Editing a nanobody against a DUF465 protein from Motiliproteus

The target, a DUF465 domain-containing protein from Motiliproteus, or possibly one domain of it: MKTRKLIDRIRALFDDDLRSSQKNREALEEVLKQLRSKEKKFEAELQQEPSPERREKLEMKIKLVRSQRKKGIEKLKQAQQSAK

The starting binder, a 125-residue nanobody: QVQLVESGGGSVQAGGSLRLSCVASGDVDSIFSAGWFRQAPGKEREGVAALYPEIDDTYYADSVKGRFTVSLDNAKNTVYLQMNSLKPEDTALYYCAASSSVAGGLLDPNNYKYWGQGTQVTVSA

Modelled complex:
Amino acid sequence: MKTRKLIDRIRALFDDDLRSSQKNREALEEVLKQLRSKEKKFEAELQQEPSPERREKLEMKIKLVRSQRKKGIEKLKQAQQSAK
Amino acid sequence: QVQLVESGGGSVQAGGSLRLSCVASGDVDSIFSAGWFRQAPGKEREGVAALYPEIDDTYYADSVKGRFTVSLDNAKNTVYLQMNSLKPEDTALYYCAASSSVAGGLLDPNNYKYWGQGTQVTVSA
Repeated sequence: MKTRKLIDRIRALFDDDLRSSQKNREALEEVLKQLRSKEKKFEAELQQEPSPERREKLEMKIKLVRSQRKKGIEKLKQAQQSAK
Repeated sequence: QVQLVESGGGSVQAGGSLRLSCVASGDVDSIFSAGWFRQAPGKEREGVAALYPEIDDTYYADSVKGRFTVSLDNAKNTVYLQMNSLKPEDTALYYCAASSSVAGGLLDPNNYKYWGQGTQVTVSA
């Protein structure tokens, strides 16, 4: 799945009810796993010393993926900590 | 599947230090939390220290706060436990654990799916 489709998918999952739906939590976890795989591919490409233009695009993609992964993990943590 | 291999255990005198390492392999992209657990003879396995690899949240048992530090090297898929000011009551078999789901209660062993074989830590008076 392309990175853009993963970002669209995770944004939709952020709006879903994570507290009451194990299915929704599992869907978010799967997208997070796929985003980690994309992050690693982008990081490996950076190590191959791409053009300055390509480097800038890769760095922006990595920053976006990292930001979305952090947000997704935080939402799952909060959904599990709702008791009390 | 995820495989976990601990190392760094040994014998030290009270007041000493040890650093444990846990290397993860296999489907490491599915790991959302990791932690250290310990079991002394005749006791239940208990949580010692844990973290979420992707955020700055770390958790410690009250008995080890200020003495133990859990940390991560993402490039090596390795979780560390730095143990300082060791006491005889820290003597136990120490296990690394990892979870493929984001659960509450990171120090609860029931929330972890993958376990290492353990490494012995012995602290003499």

The site lay on two helical stretches of the target, Glu29 to Lys40 and Arg69 to Gln81. It was rich in lysine and arginine, with hydrophobic Leu32, Ile73 and Leu76 among them. Residues are numbered sequentially along each chain, without an antibody numbering scheme.

At the start, the binder's CDR1 formed salt bridges from Asp27 and Asp29 to target Lys33 and Lys40. In CDR2, Glu54 paired with target Arg36 and Arg69, and Asp57 with target Lys77. The binder's Phe32, Tyr52, Ile55 and Val102 supplied nonpolar contacts.

Every structure and outcome here came from a predictive model's assessment of the interface, with nothing measured at the bench. Each variant was built on the best design so far, the working design, and compared with it.

1. A103Y scored level with the starting design and was not kept. In CDR3, Ala103 had only grazed target Gln80, and the much larger tyrosine did no more. Binder Ile55 picked up a contact with target Glu74, but the ring itself found little to rest on.

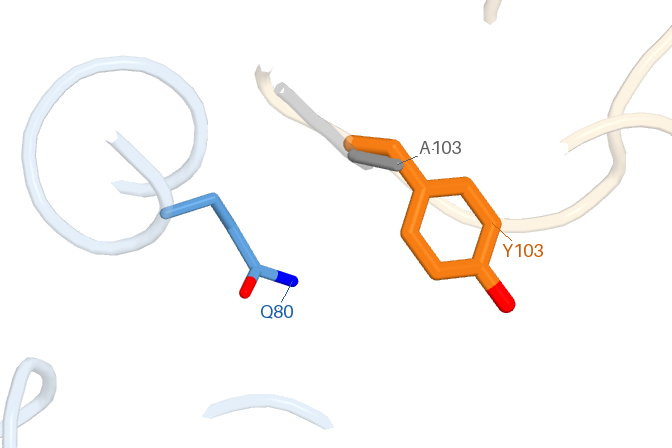
A103Y beside target Gln80, with the old side chain in gray, the new one in orange and target residues in blue. Throughout, dashed lines are the polar contacts of just the one model drawn; the text follows the consensus of the predictions, so the two can differ.

2. F32G scored far below the working design. The CDR1 phenylalanine had rested against target Glu29, Leu32 and Ile73, spanning both helical stretches, and with glycine the model could not place the binder reliably. Glycine removes the side chain and loosens the backbone, so the edit probably both uncovered a hydrophobic patch and unsettled the loop.

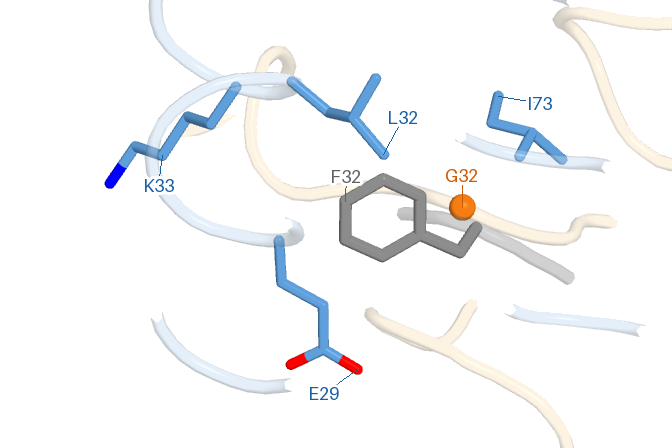
F32G with target Glu29, Leu32, Lys33 and Ile73.

3. S101V/V102L was far inferior by the score. In CDR3, Ser101 had merely brushed target Glu29, whereas Val102 lay against target Leu76 and Lys77 and made backbone hydrogen bonds to Glu29 and Gln80. The variant had no dependable docked structure. Extra bulk may have crowded a close fit, though neither edit was tried alone.

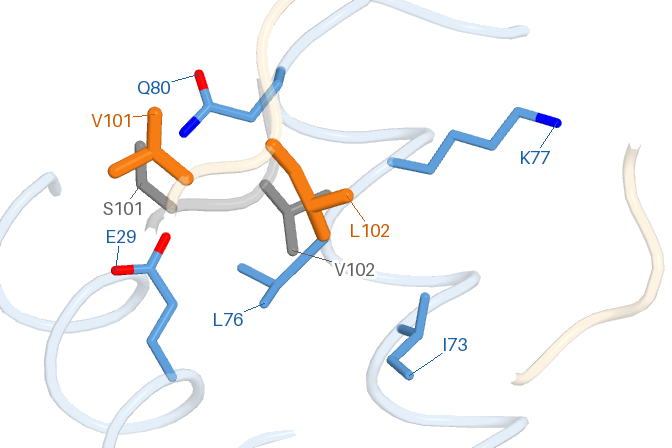
S101V/V102L with target Glu29, Ile73, Leu76, Lys77 and Gln80.

4. E54D/G104N scored above the starting design and became the working design. In CDR2, Glu54 had reached both Arg36 and Arg69 on the target; the shorter aspartate kept only the Arg69 salt bridge, along with the contact to Ile73. In CDR3, Gly104 had skimmed target Gln80, and asparagine lightly met Lys77 and Gln81 as well. Aspartate may hold its charge in place with less flexibility, and an amide suits polar neighbours, but the gain could not be assigned to either edit.

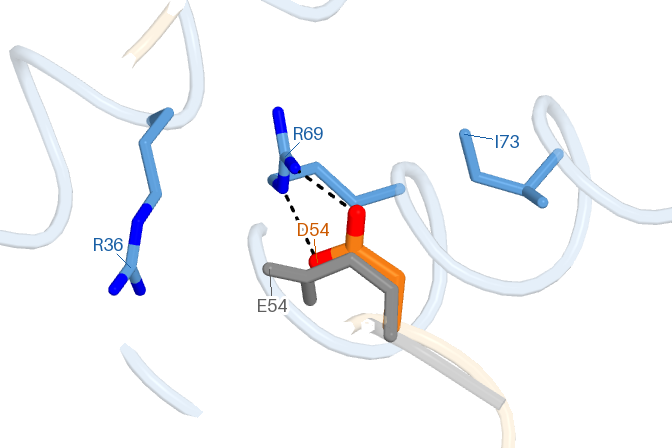
E54D with target Arg36, Arg69 and Ile73.

5. D29G/F32Y scored below the working design. Binder Asp29 had lain against target Arg36 and Lys40 and formed a salt bridge with the latter, while glycine only grazed Lys33 and Arg36. Tyr32 kept the phenylalanine's packing and added a hydrogen bond to the backbone of target Glu29. Elsewhere, binder Asn74 gained a backbone hydrogen bond to target Lys40, and binder Val102 lost its bond to target Glu29. Removing an acid from this basic surface was a plausible cost, although the tyrosine could also have contributed.

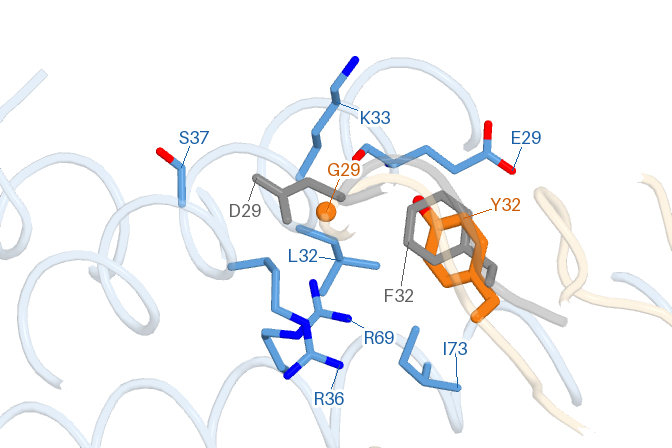
D29G/F32Y with target Glu29, Leu32, Lys33, Arg36, Ser37, Arg69 and Ile73.

6. V28T was superior by the score and was carried forward. Val28 in CDR1 had made only glancing contact with target Lys40. Threonine has nearly the same shape but replaces a methyl group with a hydroxyl, and it formed a hydrogen bond to that lysine. The neighbouring binder Asp29 also settled against target Ser37. This single edit suggested that a polar partner suited Lys40 better than a purely hydrophobic one.

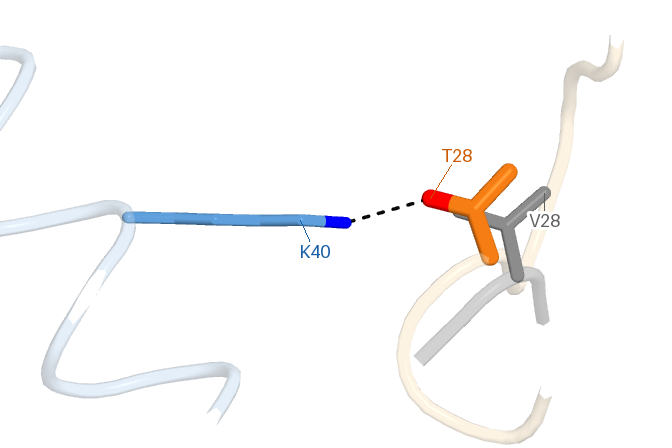
V28T with target Lys40.

7. D54P/D57N scored far below the working design. These CDR2 aspartates had formed salt bridges with target Arg69 and Lys77, respectively, and the variant yielded no trustworthy arrangement of the two proteins. Both negative charges disappeared together, and proline also restricted the backbone. Lost charge pairing, a distorted loop or both could have been responsible.

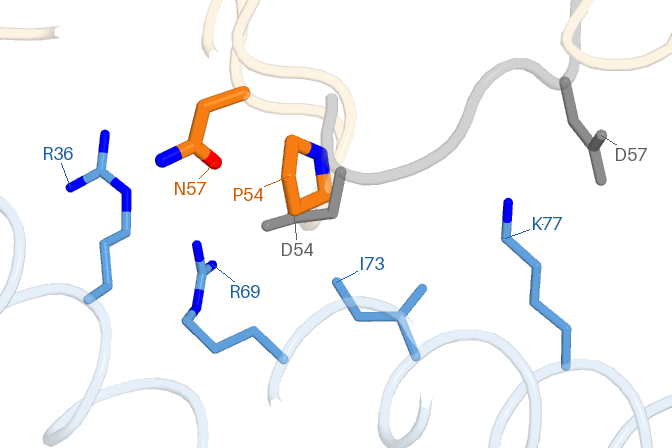
D54P/D57N with target Arg36, Arg69, Ile73 and Lys77.

8. F32M scored about even with the working design, so phenylalanine stayed. Methionine retained the contact with target Leu32 and traded Glu29 and Ile73 for Lys33. Binder Thr28 and Ile31 gained backbone hydrogen bonds to target Arg36, and binder Asp29 a hydrogen bond to target Ser37, while some packing in CDR1 and CDR2 was lost. Set beside the glycine result, this suggested that position 32 needed hydrophobic bulk but not necessarily a ring.

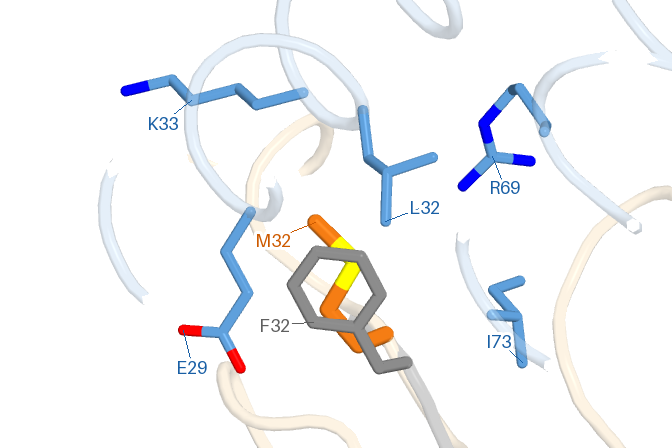
F32M with target Glu29, Leu32, Lys33, Arg69 and Ile73.

9. By the score, D54P/Y59F was far inferior. In CDR2, Pro54 lay against target Glu39, having given up the aspartate's contacts with Arg69 and Ile73. Phe59 lacked the hydroxyl of Tyr59, which had hydrogen-bonded to target Lys77, and made no lasting contact. Binder Asp57 also lost its salt bridge to Lys77 and sat near the like charge of target Glu74. New backbone hydrogen bonds to the target's Arg36 and Arg69 evidently did not compensate. Both variants with Pro54 had now fared badly, which cast suspicion on it without isolating it.

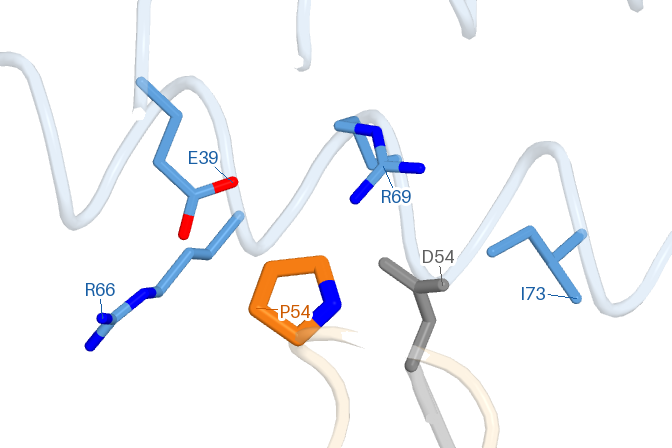
D54P with target Glu39, Arg66, Arg69 and Ile73.

10. D57E/A103Y scored above the working design and replaced it. In CDR2, the longer Glu57 preserved the salt bridge to target Lys77, and in CDR3, Tyr103 now rested against target Gln80, which alanine had only brushed. Binder Asn104 gained packing against Lys77 while losing a hydrogen bond to the Gln80 backbone, and framework Asn74 gained a hydrogen bond to target Arg36. A103Y alone had made no difference in variant 1, so the benefit may have come from the glutamate's reach, from the pair together, or from tyrosine in a changed setting.

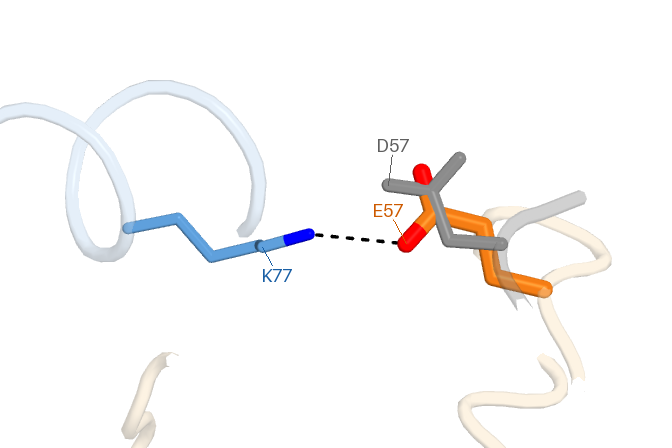
D57E with target Lys77.

11. D108P was inferior to the working design by the score. Neither residue at this CDR3 position made sustained contact with the target, yet contacts shifted elsewhere. Binder Asp29 moved its packing from target Lys40 to Lys33, binder Ser30 left Lys33, and binder Phe32 left target Glu29. The framework gained contacts with target Lys40 and Gln47. The effect appeared indirect, perhaps through loop shape or the loss of a negative charge.

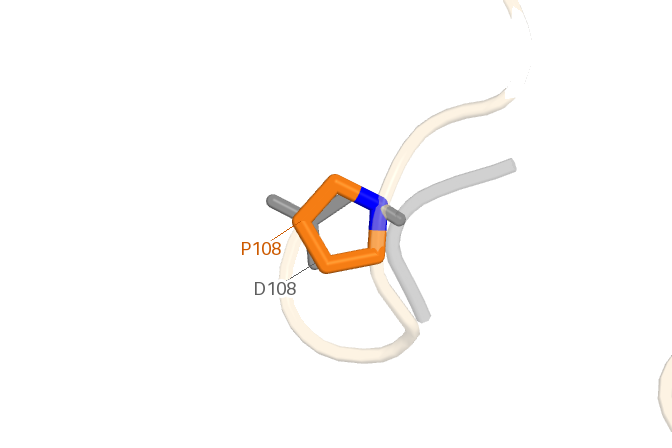
D108P, with the old binder laid onto the new pose and no target residue near enough to draw.

12. I55L scored on a par with the working design and was not adopted. Ile55 in CDR2 had lain against target Lys70, Ile73 and Lys77; leucine kept the first two and exchanged Lys77 for Glu74. Lysine offers a long hydrocarbon stem beneath its charge, and either isomer seemed able to cover this partly nonpolar surface.

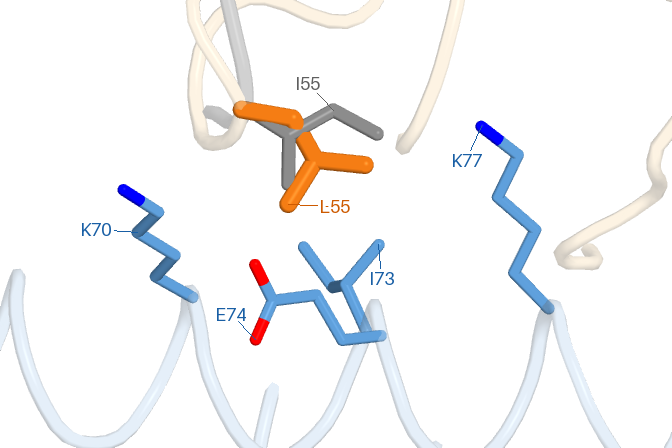
I55L with target Lys70, Ile73, Glu74 and Lys77.

13. Y52L/N110G left the score essentially unchanged. In CDR2, Tyr52 had rested on target Lys77, and leucine reached both Lys77 and Ile73. Position 110 in CDR3 had no persistent target contact before or after. Binder Asp54 gained a salt bridge to target Arg36, while binder Asn74, Val102 and Asn104 each lost an interaction. These changes may have offset one another, and the working design stayed.

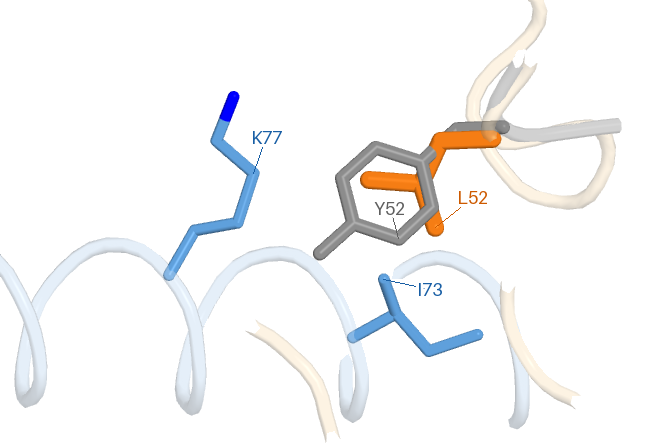
Y52L with target Ile73 and Lys77.

14. Y52L alone also scored level and was not retained. Leucine again contacted target Ile73 and Lys77, while binder Val102 lost its backbone hydrogen bond to target Glu29 and binder Tyr103 lost its packing against target Gln80. The aromatic ring at position 52 thus seemed replaceable, and N110G had apparently mattered little.

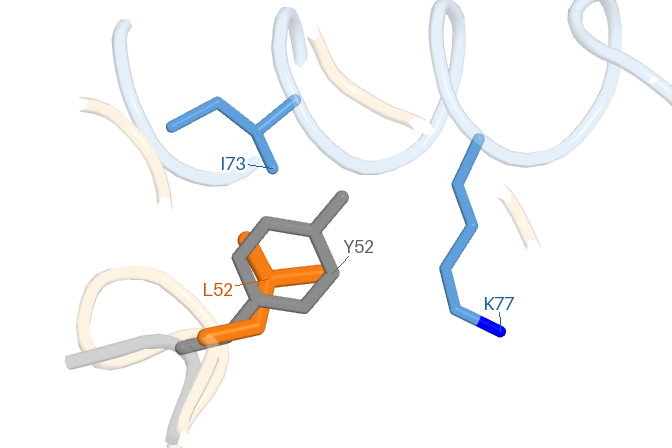
Y52L with target Ile73 and Lys77.

15. Y52L/I55L was neither superior nor inferior by the score, and the working design stood. Binder Leu52 only grazed target Ile73 and Lys77, while binder Leu55 lay against target Lys70, Ile73 and Glu74. Binder Ser30 lost its contact with target Lys33, and the Val102 bond to target Glu29 was again absent. Two individually tolerated edits remained tolerated together, even with looser contact around Lys77.

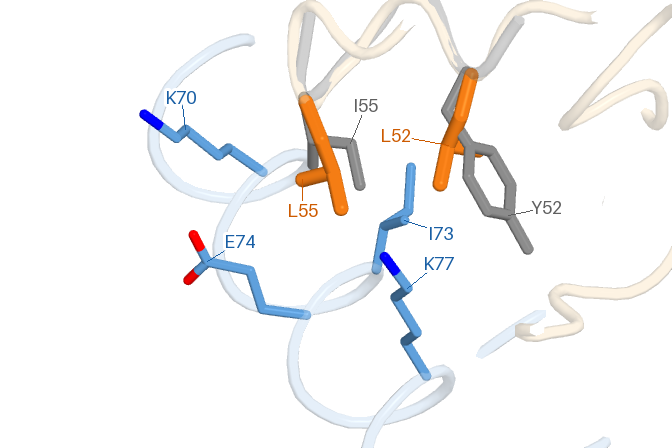
Y52L/I55L with target Lys70, Ile73, Glu74 and Lys77.

16. F32N/Y52P scored far below the working design. Binder Asn32 hydrogen-bonded to target Arg69 and still met Ile73, but lost the phenylalanine's contacts with Glu29 and Leu32. Binder Pro52 gave up the tyrosine's contact with target Lys77 and found no stable replacement. The whole binder shifted, and its Asp54 switched salt-bridge partners from target Arg69 to Lys70. The result fitted a need for hydrophobic bulk at position 32, although proline in CDR2 could have done damage of its own.

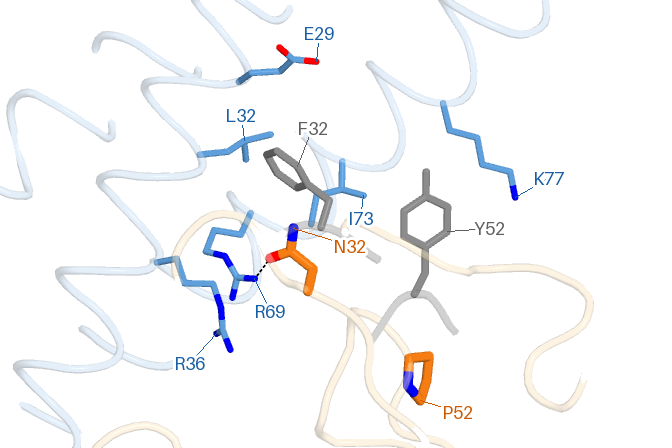
F32N/Y52P with target Glu29, Leu32, Arg36, Arg69, Ile73 and Lys77.

17. I55L/D56G scored much like the working design and was not kept. In CDR2, Leu55 retained the isoleucine's contacts with target Lys70, Ile73 and Lys77 and added Glu74. Neither Asp56 nor Gly56 engaged the target consistently, and binder Tyr52 gained a contact with target Ile73. The extra packing brought no clear predicted benefit.

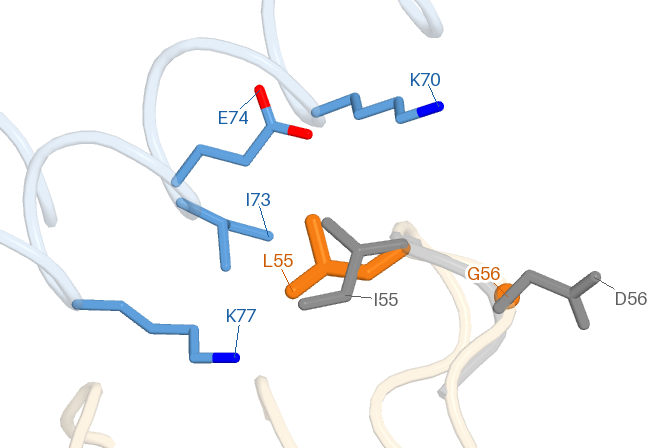
I55L/D56G with target Lys70, Ile73, Glu74 and Lys77.

18. D56G alone scored about the same too, and the working design was unchanged. Position 56 again had no lasting target contact, and binder Tyr52 again reached target Ile73. Even against a basic site, this acid was dispensable, presumably because it had no partner there.

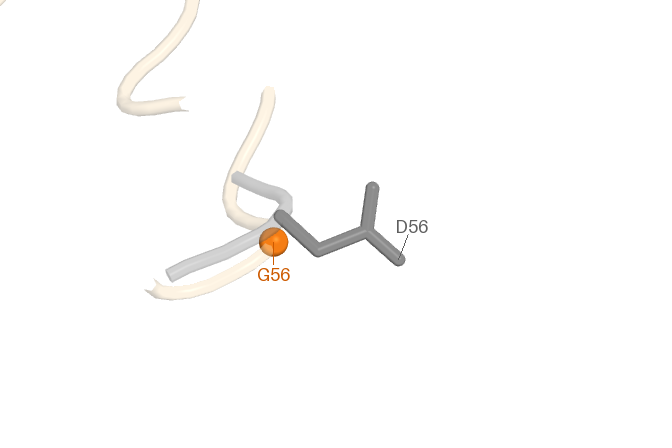
D56G, with no target residue near enough to draw.

The best design overall was variant 10, carrying V28T/E54D/D57E/A103Y/G104N. It scored far above the start, and its interface was predicted with confidence.

Its sequence: QVQLVESGGGSVQAGGSLRLSCVASGDTDSIFSAGWFRQAPGKEREGVAALYPDIDETYYADSVKGRFTVSLDNAKNTVYLQMNSLKPEDTALYYCAASSSVYNGLLDPNNYKYWGQGTQVTVSA

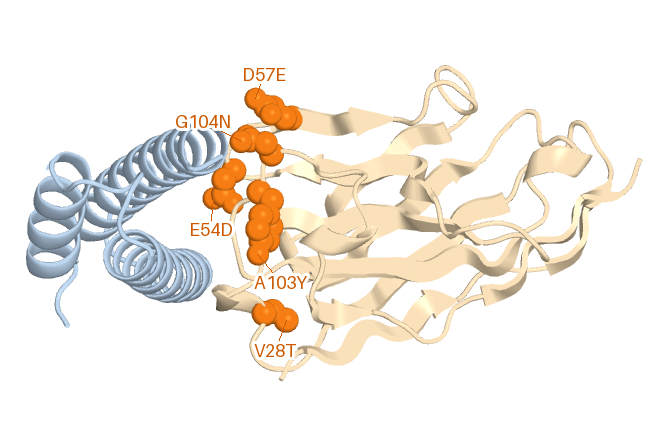
The final complex, with the target in pale blue, the binder in pale orange and side chains that differ from the start as orange spheres.

The predictions favored a binder that covered the target's hydrophobic residues and placed polar partners at the surrounding positive charges. Binder position 32 needed a large hydrophobic side chain against target Leu32, with phenylalanine and methionine scoring alike. Binder Val102 covered target Ile73, Leu76 and Lys77, while positions 52 and 55 supplied further packing and both accepted leucine.

Around this core, the favored design paired binder Asp27, Asp29, Asp54 and Glu57 with target Lys33, Lys40, Arg69 and Lys77, respectively, though none of these charges was removed in isolation. The clearest single gain was the hydroxyl of binder Thr28 at target Lys40. Binder Tyr103 and Asn104 extended the interface toward target Gln80 and Gln81, each having entered as half of a pair.

The predictions argued against glycine at binder position 32 and proline at 108. With less certainty, because the edits came in pairs, they also disfavored asparagine at 32, proline at 52 or 54, added bulk at 101 and 102, and removal of the acids that formed salt bridges.